Tuning an antibody Fv against a polymer-forming cytoskeletal protein

The target is a polymer-forming cytoskeletal protein from Bacteroidota, or possibly one domain of it: MFNKQTPDNNQMKVQQTNSSTPNSNAVNIIGQGTSIQGEIVCDGDIRIDGMVKGTVTSKAKIVIGVTGSVDGDIICDNADISGKIFGTVEVDELLFLKSSAYIEGNITTGKFVVETGAKFNGSCRMGVKEIKPGEKRDTQQELRKEAV

The starting Fv, with each chain numbered sequentially: VH: DVQLQESGPSLVKPSQTLSLTCSVTGDSKILRSWSWIRKFPGNRLEYMGFVLRNGNSYYNPSLKSRISITRDTSKNQYYLDLNSVTTEDTATYYCANLPLNYWGQGTLVTVSA VL: DIVLTQSPATLSVTPGNSVSLSCRASQSVSRNLHWYQQKSHESPRLLIKYADNLESGIPSRFSGSGSGTDFTLSINSVETEDFGMYFCQQPFNTLTTFGGGTKLEIK

A model of the two together, with the target as the first chain:
């Protein structure tokens, strides 16, 4: 049995790790010189300074460092990009392209911020709530949200 | 394992609204956004649009005045509403995640009087 | 809209032989081209992402190549379970589009 901490001594009450909240004490780092082919799925933040061919999914934030690259998809709530992405970027809230960033592909994001020097070749859609022609209220979306 | 299942009517009359539900089961916490795709007789595929987990959506311009894609995250359900259908809307309808690597089984919808 | 043209429309092959399927885009999509297989009464199955990235669980006899406007799906030593429809898809634009498909059938 590897040196595994048991969570039944009450620290879990302060650090709720349920559902969509990432563990604030956990950091996932893929270091420079590491190559991964496959899928990475994590609940918390992840920083990538190595190479990934495949999909990176996080419930929280993905950070691609200057040496990092992803050939495939990234899917998350928020992303800070300083490295390279060849593929699709799906970000629920904020995608931030730092000055050394290079993206070639399709971006779907809530908000899109681009520093001077960042490069992007492809398509981008910033999500907005669709309103049917002639409809001025958001009642349908509120009713579907309330049906939660 | 993530599974997607379409449900709704198999027959709809012209001028009515086609309403379909996509139910997601299994470990769906990695899937964030949902698409609807249809396949016409003759094997032509058409991307209809998507909804993000935050409720924002995008629609194929050819359907924009008629289509609504919405979600209910508490039920893990996603919805397609297509208004004012005609016989040309007869197709097999699929739900899938946004990058299209998980697909439902599809449901055939026939539009006829 | 980005139009994807697949050729040939139908390809007849004896099991054990190798084949190549073509997808041509009306404008560059860089490496943003996916390949799907669809058998009768099934949903599409993703085979290849981003021109040449083989999906997990897909046999290694499948491979993809190409960039820009010209893309190829290759099947080395076709097996009987490989018969069916093959579609290409570009996710480069927000409006994704599909090719018209290639039917792979037994000769």
């Amino acid at each position: 049995m590897f040196n595994k901490q048991t969570p039944d001594n009450n620290q879990m009450k302060v650090q709720q790790t349920n559902s969509s909240t990432p563990n604030s004490n956990a950091v996932n780092i893929i270091g420079q010189g590491t190559s991964i082919q496959g899928e990475i799925v994590c609940d918390g933040d992840i920083r990538i300074d190595g190479m990934v061919k495949g999909t990176v999914t996080s419930k929280a934030k993905i950070v691609i460092g200057v040496t990092g690259s992803v050939d495939g998809d990234i899917i998350c709530d928020n992303a800070d990009i300083s490295g390279k992405i060849f593929g699709t970027v799906e970000v629920d809230e904020l995608l931030f392209l730092k000055s050394s960033a290079y993206i070639e592909g399709n971006i779907t994001t809530g908000k899109f911020v681009v520093e001077t020097g960042a490069k992007f070749n492809g398509s981008c859609r910033m999500g907005v709530k669709e309103i049917k022609p002639g409809e001025k209220r958001d009642t349908q979306q509120e009713l579907r949200k309330e049906a939660v | 394992d993530v599974q997607l299942q379409e449900s709704g009517p198999s027959l709809v009359k012209p001028s009515q609204t086609l309403s379909l539900t996509c139910s997601v089961t299994g470990d769906s916490k990695i899937l964030r956004s949902w698409s609807w795709i249809r396949k016409f007789p003759g094997n032509r595929l058409e991307y209809m649009g998507f909804v993000l987990r935050n409720g924002n959506s995008y629609y194929n311009p050819s359907l924009k005045s008629r289509i609504s894609i919405t979600r209910d995250t508490s039920k893990n359900q996603y919805y397609l509403d297509l208004n004012s259908v005609t016989t040309e809307d007869t197709a097999t309808y699929y739900c899938a995640n946004l990058p299209l690597n998980y697909w439902g089984q599809g449901t055939l919808v026939t539009v006829s009087a | 809209d980005i139009v994807l043209t697949q050729s040939p429309a139908t390809l007849s092959v004896t099991p054990g032989n190798s084949v190549s399927l073509s997808c041509r885009a009306s404008q560059s999509v860089s490496r943003n081209l996916h390949w799907y297989q669809q058998k009768s009464h099934e949903s599409p199955r993703l085979l290849i992402k981003y021109a040449d990235n083989l999906e997990s669980g897909i046999p290694s006899r499948f491979s993809g190549s190409g960039s820009g406007t010209d893309f190829t799906l290759s099947i080395n030593s076709v097996e009987t379970e490989d018969f069916g429809m093959y579609f290409c898809q570009q996710p480069f634009n927000t409006l994704t589009t599909f090719g018209g498909g290639t039917k792979l059938e037994i000769k």

Every structure and binding outcome described here comes from computational prediction, not from measurement.

1. The first design makes two heavy-chain swaps, L to R at position 52 and N to S at position 54. L52 rests against target T108, and N54 hydrogen-bonds to the backbone of target D92. The pair is predicted to improve binding, and this becomes the working design. In a shifted pose, R52 keeps the T108 contact while adding a salt bridge to target D92 and a hydrogen bond to the backbone of target V91. The S54 backbone bonds to target K129. Placing a positive charge beside an acid probably helps, though the swaps are not tested separately.

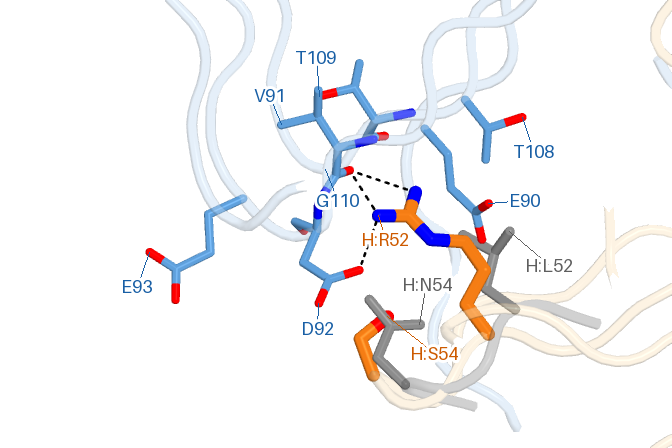
Heavy-chain L to R at position 52 and N to S at position 54, with old side chains gray, new ones orange and target residues, including V91, D92 and T108, blue. In every panel, a dashed line is a polar contact in that particular model; some don't hold up in repeat predictions, and the text doesn't count them.

2. The heavy chain takes I to Y at position 30, R to F at position 32 and P to L at position 99, and the light chain N to D at position 93. Heavy-chain I30 touches target V41, R32 has contacts that include salt bridges to target D77 and D92, and P99 grazes target D73. The light-chain N93 backbone bonds to target N106. Predicted binding is stronger, and all four swaps carry forward. The pose moves, and L99 lies against target D73, I75 and T88, F32 against target T57, S58, K59 and I75, and Y30 against target V41. Light-chain D93 makes little contact. Better packing around target I75 may outweigh the lost salt bridges.

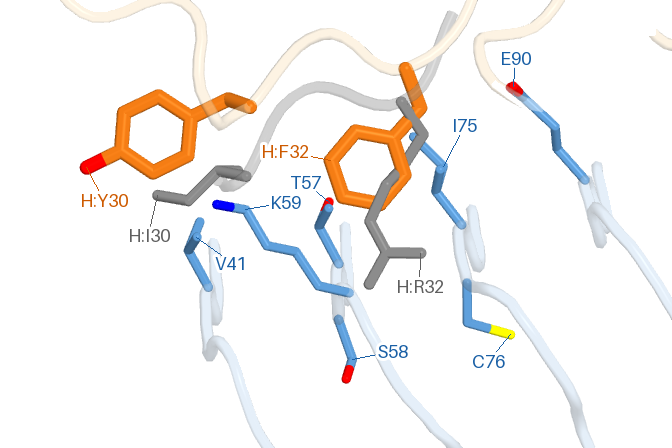
Heavy-chain R to F at position 32 and I to Y at position 30, beside target V41, T57, K59 and I75.

3. This design combines heavy-chain S to T at position 33, R to W at position 53 and S to K at position 57 with light-chain S to G at position 30. Heavy-chain S33 hydrogen-bonds to target E90, R53 pairs with target D92, and S57 skims target V128. Light-chain S30 bonds to target E104. The result ranks far worse, so the working design stands. No reliable pose emerges, but disturbing several partners of the target's acids is a plausible cause.

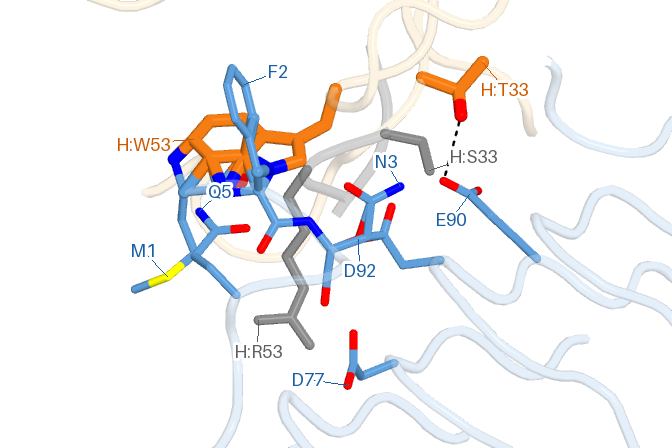
Heavy-chain R to W at position 53 and S to T at position 33, near target D77, E90 and D92.

4. Heavy-chain S to A at position 57 and Y to F at position 58 accompany light-chain F to W at position 92. S57 hardly reaches target V128, Y58 leans on target R125, and F92 touches target G122 while its backbone bonds to target S123. The modelled interaction gets stronger, making this the working design. W92 keeps those contacts and spreads over target E104, G105 and N121. F58 stays against target R125, to which the A57 backbone now bonds. Glycines leave room for a broad ring, so tryptophan may suit this patch, although the credit belongs to the set.

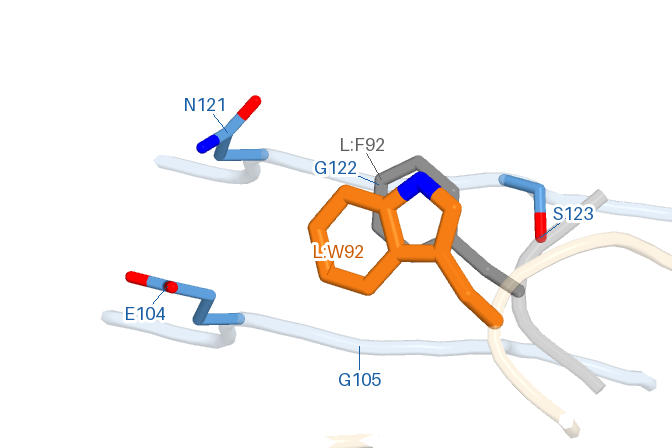
Light-chain F to W at position 92, with target E104, G105, N121, G122 and S123.

5. The swaps are heavy-chain K to R at position 29 and R to K at position 53, plus light-chain N to Q at position 32. K29 touches target K59, R53 forms salt bridges with target D77 and D92, and N32 brushes target G87 and G105. Predicted binding is essentially unchanged, and the swaps are not kept. Heavy-chain R29 adds contact with target V41, and light-chain Q32 bonds to the backbone of target E104. Heavy-chain K53 keeps only the salt bridge to D77. Small gains and losses may cancel.

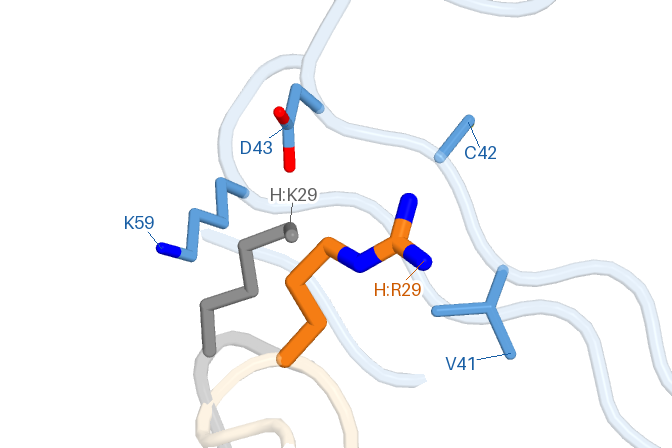
Heavy-chain K to R at position 29, near target V41 and K59, with the old binder laid onto the new pose.

6. Next come heavy-chain Y to G at position 30 and L to S at position 99, with light-chain Y to S at position 50. Y30 touches target V41, T57 and K59 and hydrogen-bonds to D43, while L99 covers target D73, I75 and T88. Y50 lies over target G72, D73 and G87, bonding to D73 and T88. This design is predicted to bind far more weakly and is dropped. The pose shifts, G30 and S99 scarcely reach the target, and S50 has no lasting contact. The small replacements probably leave too much surface uncovered.

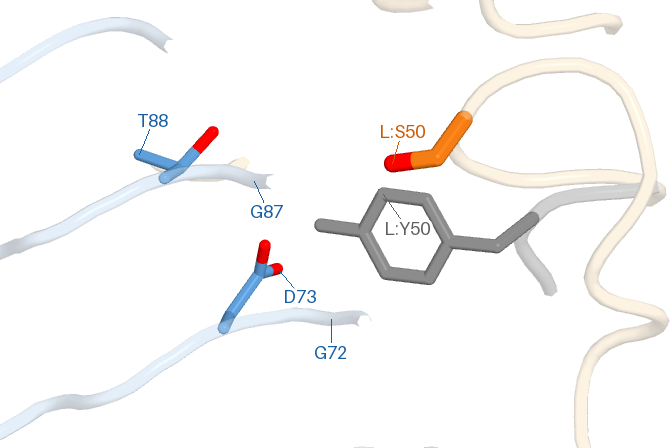
Light-chain Y to S at position 50, with target G72, D73, G87 and T88.

7. Two light-chain swaps go in together, N to Q at position 32 and T to V at position 94. N32 only grazes target G87 and G105, and T94 rests on target R125. The design ranks worse and is set aside. Q32 again bonds to the backbone of target E104, while V94 touches target S123, C124 and R125 and makes a backbone hydrogen bond to S123. These added contacts do not explain the decline.

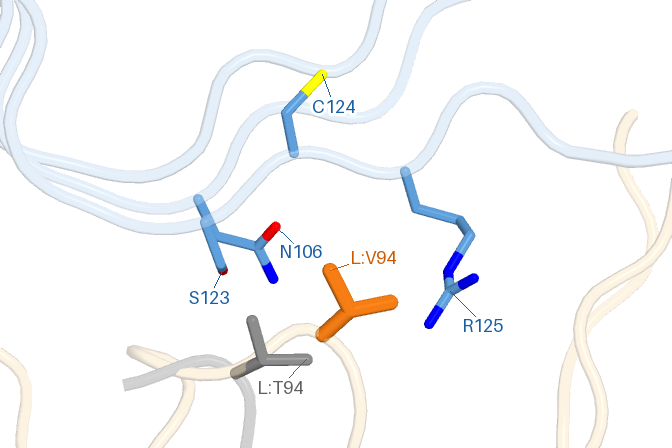
Light-chain T to V at position 94, beside target S123, C124 and R125.

8. The heavy chain takes Y to N at position 30 and A to V at position 57. Y30 spans target V41, D43, T57 and K59, and the A57 backbone bonds to target R125. The swaps are predicted to impair binding, so neither stays. N30 retains target V41 and T57 but loses K59 and the hydrogen bond to D43. V57 engages target V128 and E130 in place of R125. Asparagine's shorter reach could be responsible, as could the changed backbone bonding.

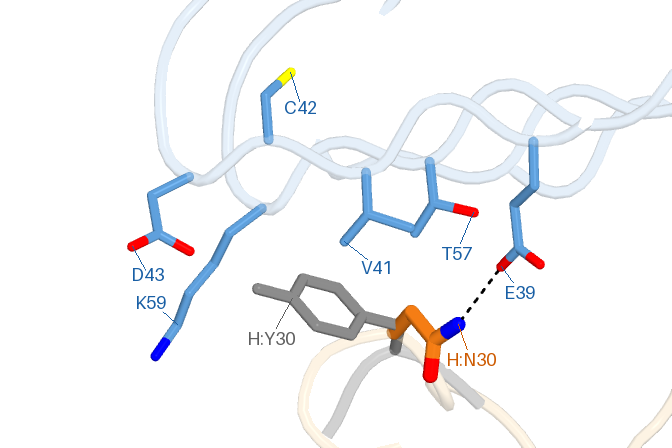
Heavy-chain Y to N at position 30, with target V41, D43, T57 and K59.

9. Heavy-chain L to Y at position 98 is paired with light-chain R to H at position 31. L98 sits against target E90, and R31 forms a salt bridge with target D71. Predicted binding is far weaker, and the working design is retained. With no dependable pose, the reason is a guess: tyrosine may crowd the interface, and the shorter, mostly neutral histidine is unlikely to preserve the salt bridge.

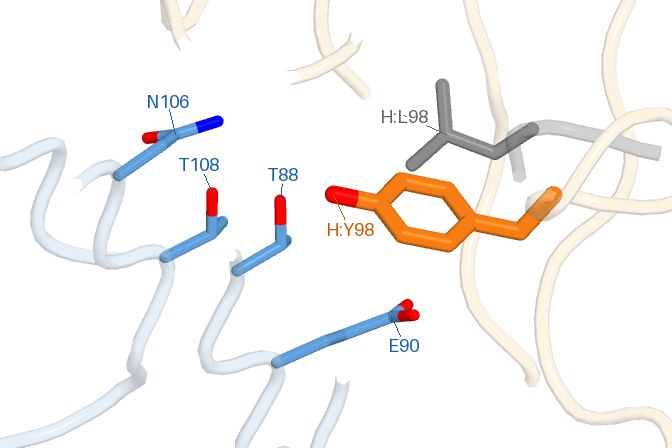
Heavy-chain L to Y at position 98, near target T88, E90, N106 and T108.

10. This design has heavy-chain Y to N at position 30 and F to L at position 58, plus light-chain Y to F at position 50. Besides their ring contacts, Y30 hydrogen-bonds to target D43 and Y50 to target D73 and T88. F58 touches target R125. The modelled interaction gets much weaker, and the swaps are discarded. In a shifted pose, L58 still meets R125 and N30 again loses D43. Light-chain F50 keeps the ring's packing but none of the hydrogen bonds. That suggests the tyrosine hydroxyl matters, though the other swaps may share the cost.

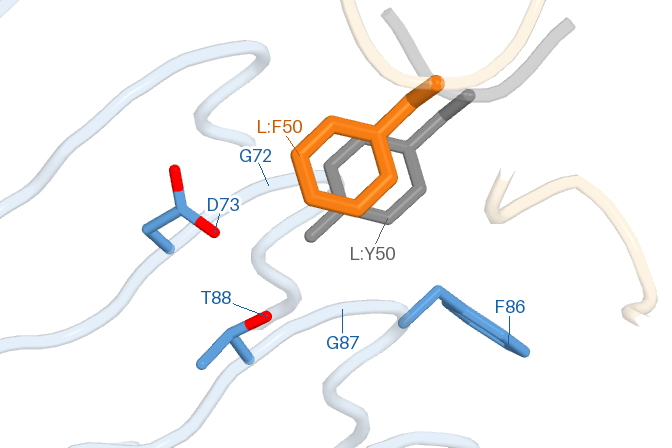
Light-chain Y to F at position 50, with target G72, D73, G87 and T88.

11. The heavy-chain swaps here are F to V at position 58 and L to D at position 98. F58 lies against target R125 and L98 against target E90. The design ranks far worse and is not adopted. Its pose is too uncertain to read, but aspartate would put a negative charge next to E90, so repulsion is a reasonable suspect.

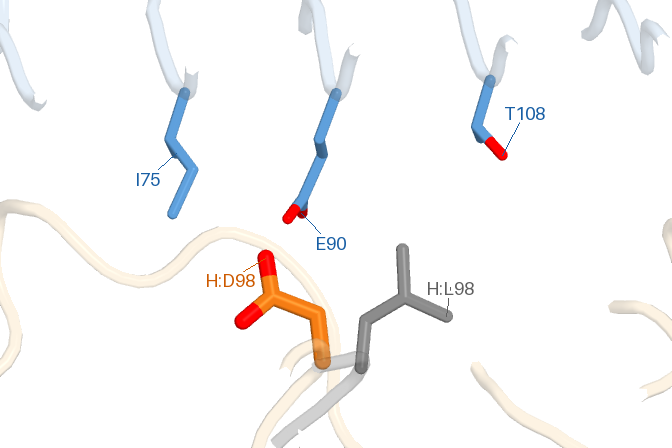
Heavy-chain L to D at position 98, laid onto the earlier pose beside target I75, E90 and T108.

12. Heavy-chain F to M at position 32 and S to D at position 33 join light-chain Y to L at position 50. F32 touches target I75, C76 and D92, S33 hydrogen-bonds to target E90, and Y50 bonds to target D73 and T88. Together they are predicted to impair binding severely, and none is kept. No trustworthy pose results. D33 may repel target E90, and leucine offers neither tyrosine's flat ring nor its hydroxyl.

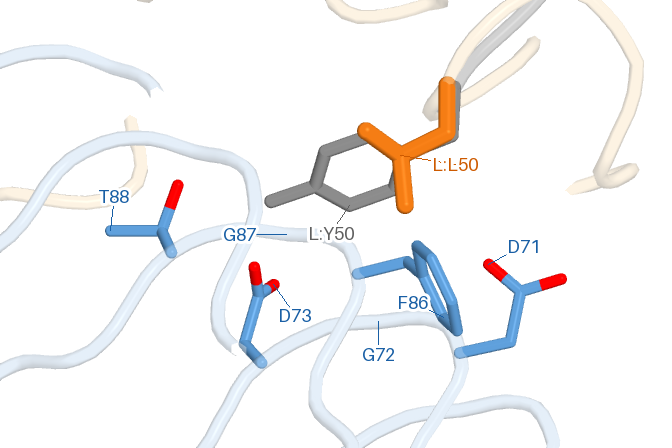
Light-chain Y to L at position 50, laid onto the earlier pose with target G72, D73, G87 and T88.

13. The swaps are heavy-chain L to E at position 99 and light-chain N to M at position 53. L99 contacts target D73, I75 and T88, while N53 touches and hydrogen-bonds to target K53. This version is predicted to bind much more weakly, leaving the working design in place. Its contacts cannot be assigned reliably. Glutamate seems a poor match for the target's acidic D73 and nonpolar I75, and methionine would probably give up the hydrogen bond.

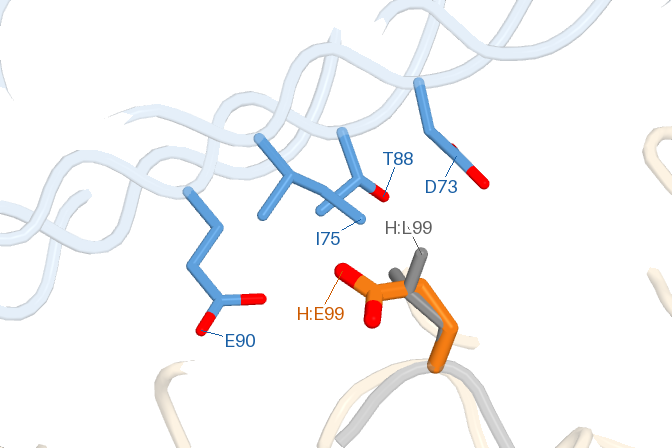
Heavy-chain L to E at position 99, near target D73, I75, T88 and E90.

14. Heavy-chain F to R at position 32 and R to L at position 52 restore starting residues, alongside light-chain T to D at position 94. F32 touches target I75, C76 and D92, R52 forms a salt bridge and a hydrogen bond with target D92, and T94 meets target R125. Predicted binding is weaker, so the swaps are left behind. R32 pairs with target D77, and the D94 backbone bonds to target R125, but L52 only touches target T108. Losing the hold on D92 may cost more than the new contacts return.

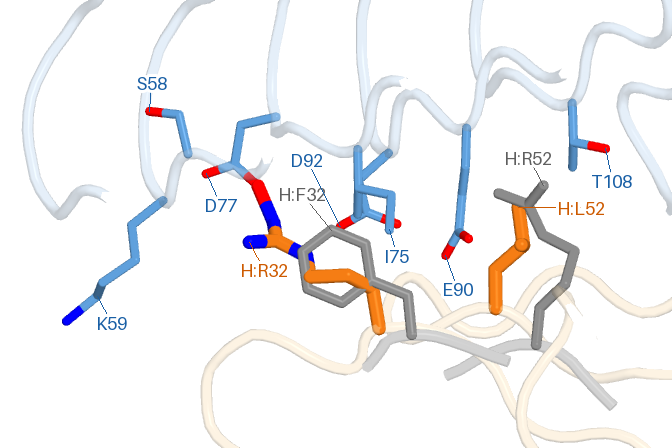
Heavy-chain F to R at position 32 and R to L at position 52, with target I75, D77, D92 and T108.

15. The heavy chain takes K to R at position 29, R to L at position 52 and F to V at position 58, and the light chain D to E at position 52. Heavy-chain K29 touches target K59, R52 holds target D92, and F58 meets target R125. Light-chain D52 skims target K53. The design ranks worse and is passed over. V58 still touches R125, while R29 and light-chain E52 make little or no contact. Heavy-chain L52 again gives up D92, which fits a role for arginine without isolating it.

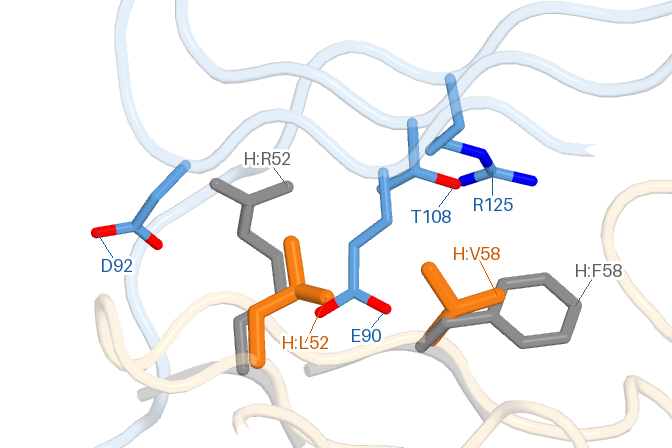
Heavy-chain R to L at position 52 and F to V at position 58, near target D92, T108 and R125, with the old binder laid onto the new pose.

16. Heavy-chain F to R at position 58 comes with light-chain S to D at position 30 and N to D at position 32. F58 rests on target R125, S30 hydrogen-bonds to target E104, and N32 brushes target G87 and G105. The modelled interaction gets far weaker, and nothing carries forward. The pose is uncertain, but like charges could meet in two places: R58 beside target R125, and the new aspartates near target E104.

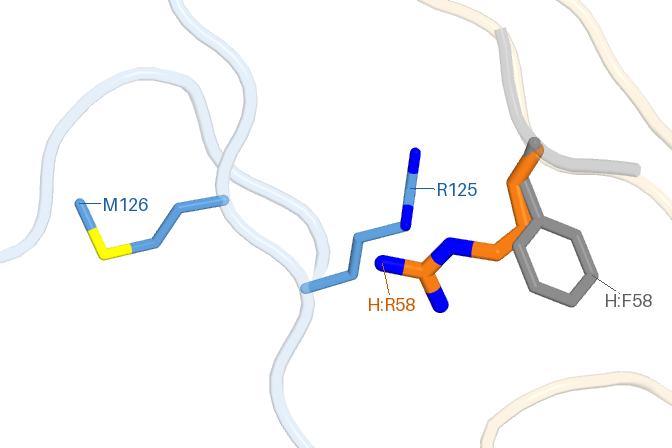
Heavy-chain F to R at position 58, laid onto the earlier pose with target R125 and M126.

17. This design joins heavy-chain L to P at position 99 with light-chain W to Y at position 92 and T to I at position 94. L99 covers target D73, I75 and T88, W92 lies across the patch around target G105 and G122, and T94 touches target R125. It ranks far worse, and the working design stays. There is no reliable pose to inspect, though proline and tyrosine probably cover less surface than the residues they replace.

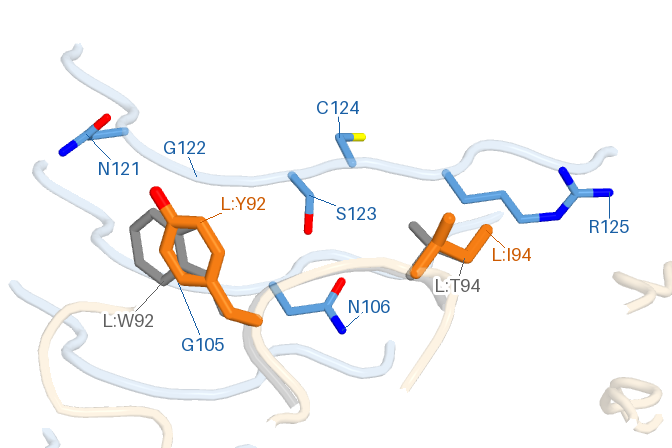
Light-chain W to Y at position 92 and T to I at position 94, laid onto the earlier pose near target G105, G122, S123 and R125.

The best overall is design 4, which accumulates the swaps of designs 1, 2 and 4. It has a confidently modelled interface and is predicted to bind far more tightly than the start: VH: DVQLQESGPSLVKPSQTLSLTCSVTGDSKYLFSWSWIRKFPGNRLEYMGFVRRSGNAFYNPSLKSRISITRDTSKNQYYLDLNSVTTEDTATYYCANLLLNYWGQGTLVTVSA VL: DIVLTQSPATLSVTPGNSVSLSCRASQSVSRNLHWYQQKSHESPRLLIKYADNLESGIPSRFSGSGSGTDFTLSINSVETEDFGMYFCQQPWDTLTTFGGGTKLEIK

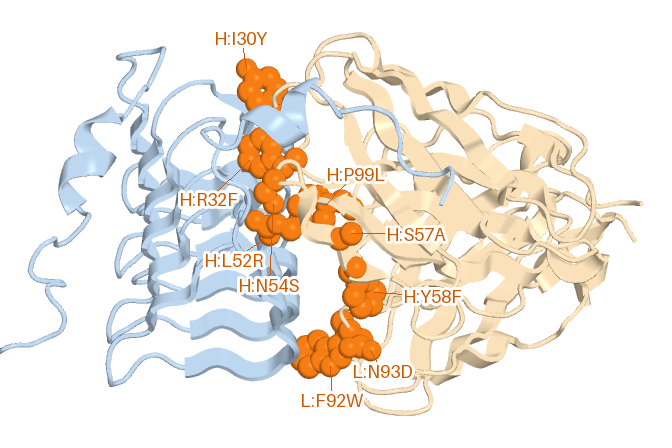
The whole final complex, with the target pale blue, the binder pale orange and side chains that differ from the start as orange spheres.

The predictions favor a binder that meets this target's acids with positive charges and hydrogen-bond donors. Heavy-chain R52 and R53 engage target D92, with R53 also reaching D77, and heavy-chain S33 bonds to target E90. Light-chain S30, R31 and K49 meet target E104, D71 and D73, respectively.

They also favor substantial side chains lying against the target's strands: heavy-chain F32 and L99 around target I75, heavy-chain L98 on target E90, heavy-chain F58 on target R125, and light-chain W92 over target G105 and G122. At heavy-chain position 30 and light-chain position 50, the preferred residue is tyrosine, which supplies both packing and hydrogen bonds.

Because every design changes several residues, these preferences are inferences. On that footing, the predictions argue against acids at heavy-chain positions 33, 98 and 99 or light-chain positions 30 and 32, against a positive charge facing target R125, and against shrinking the aromatic residues that carry the interface.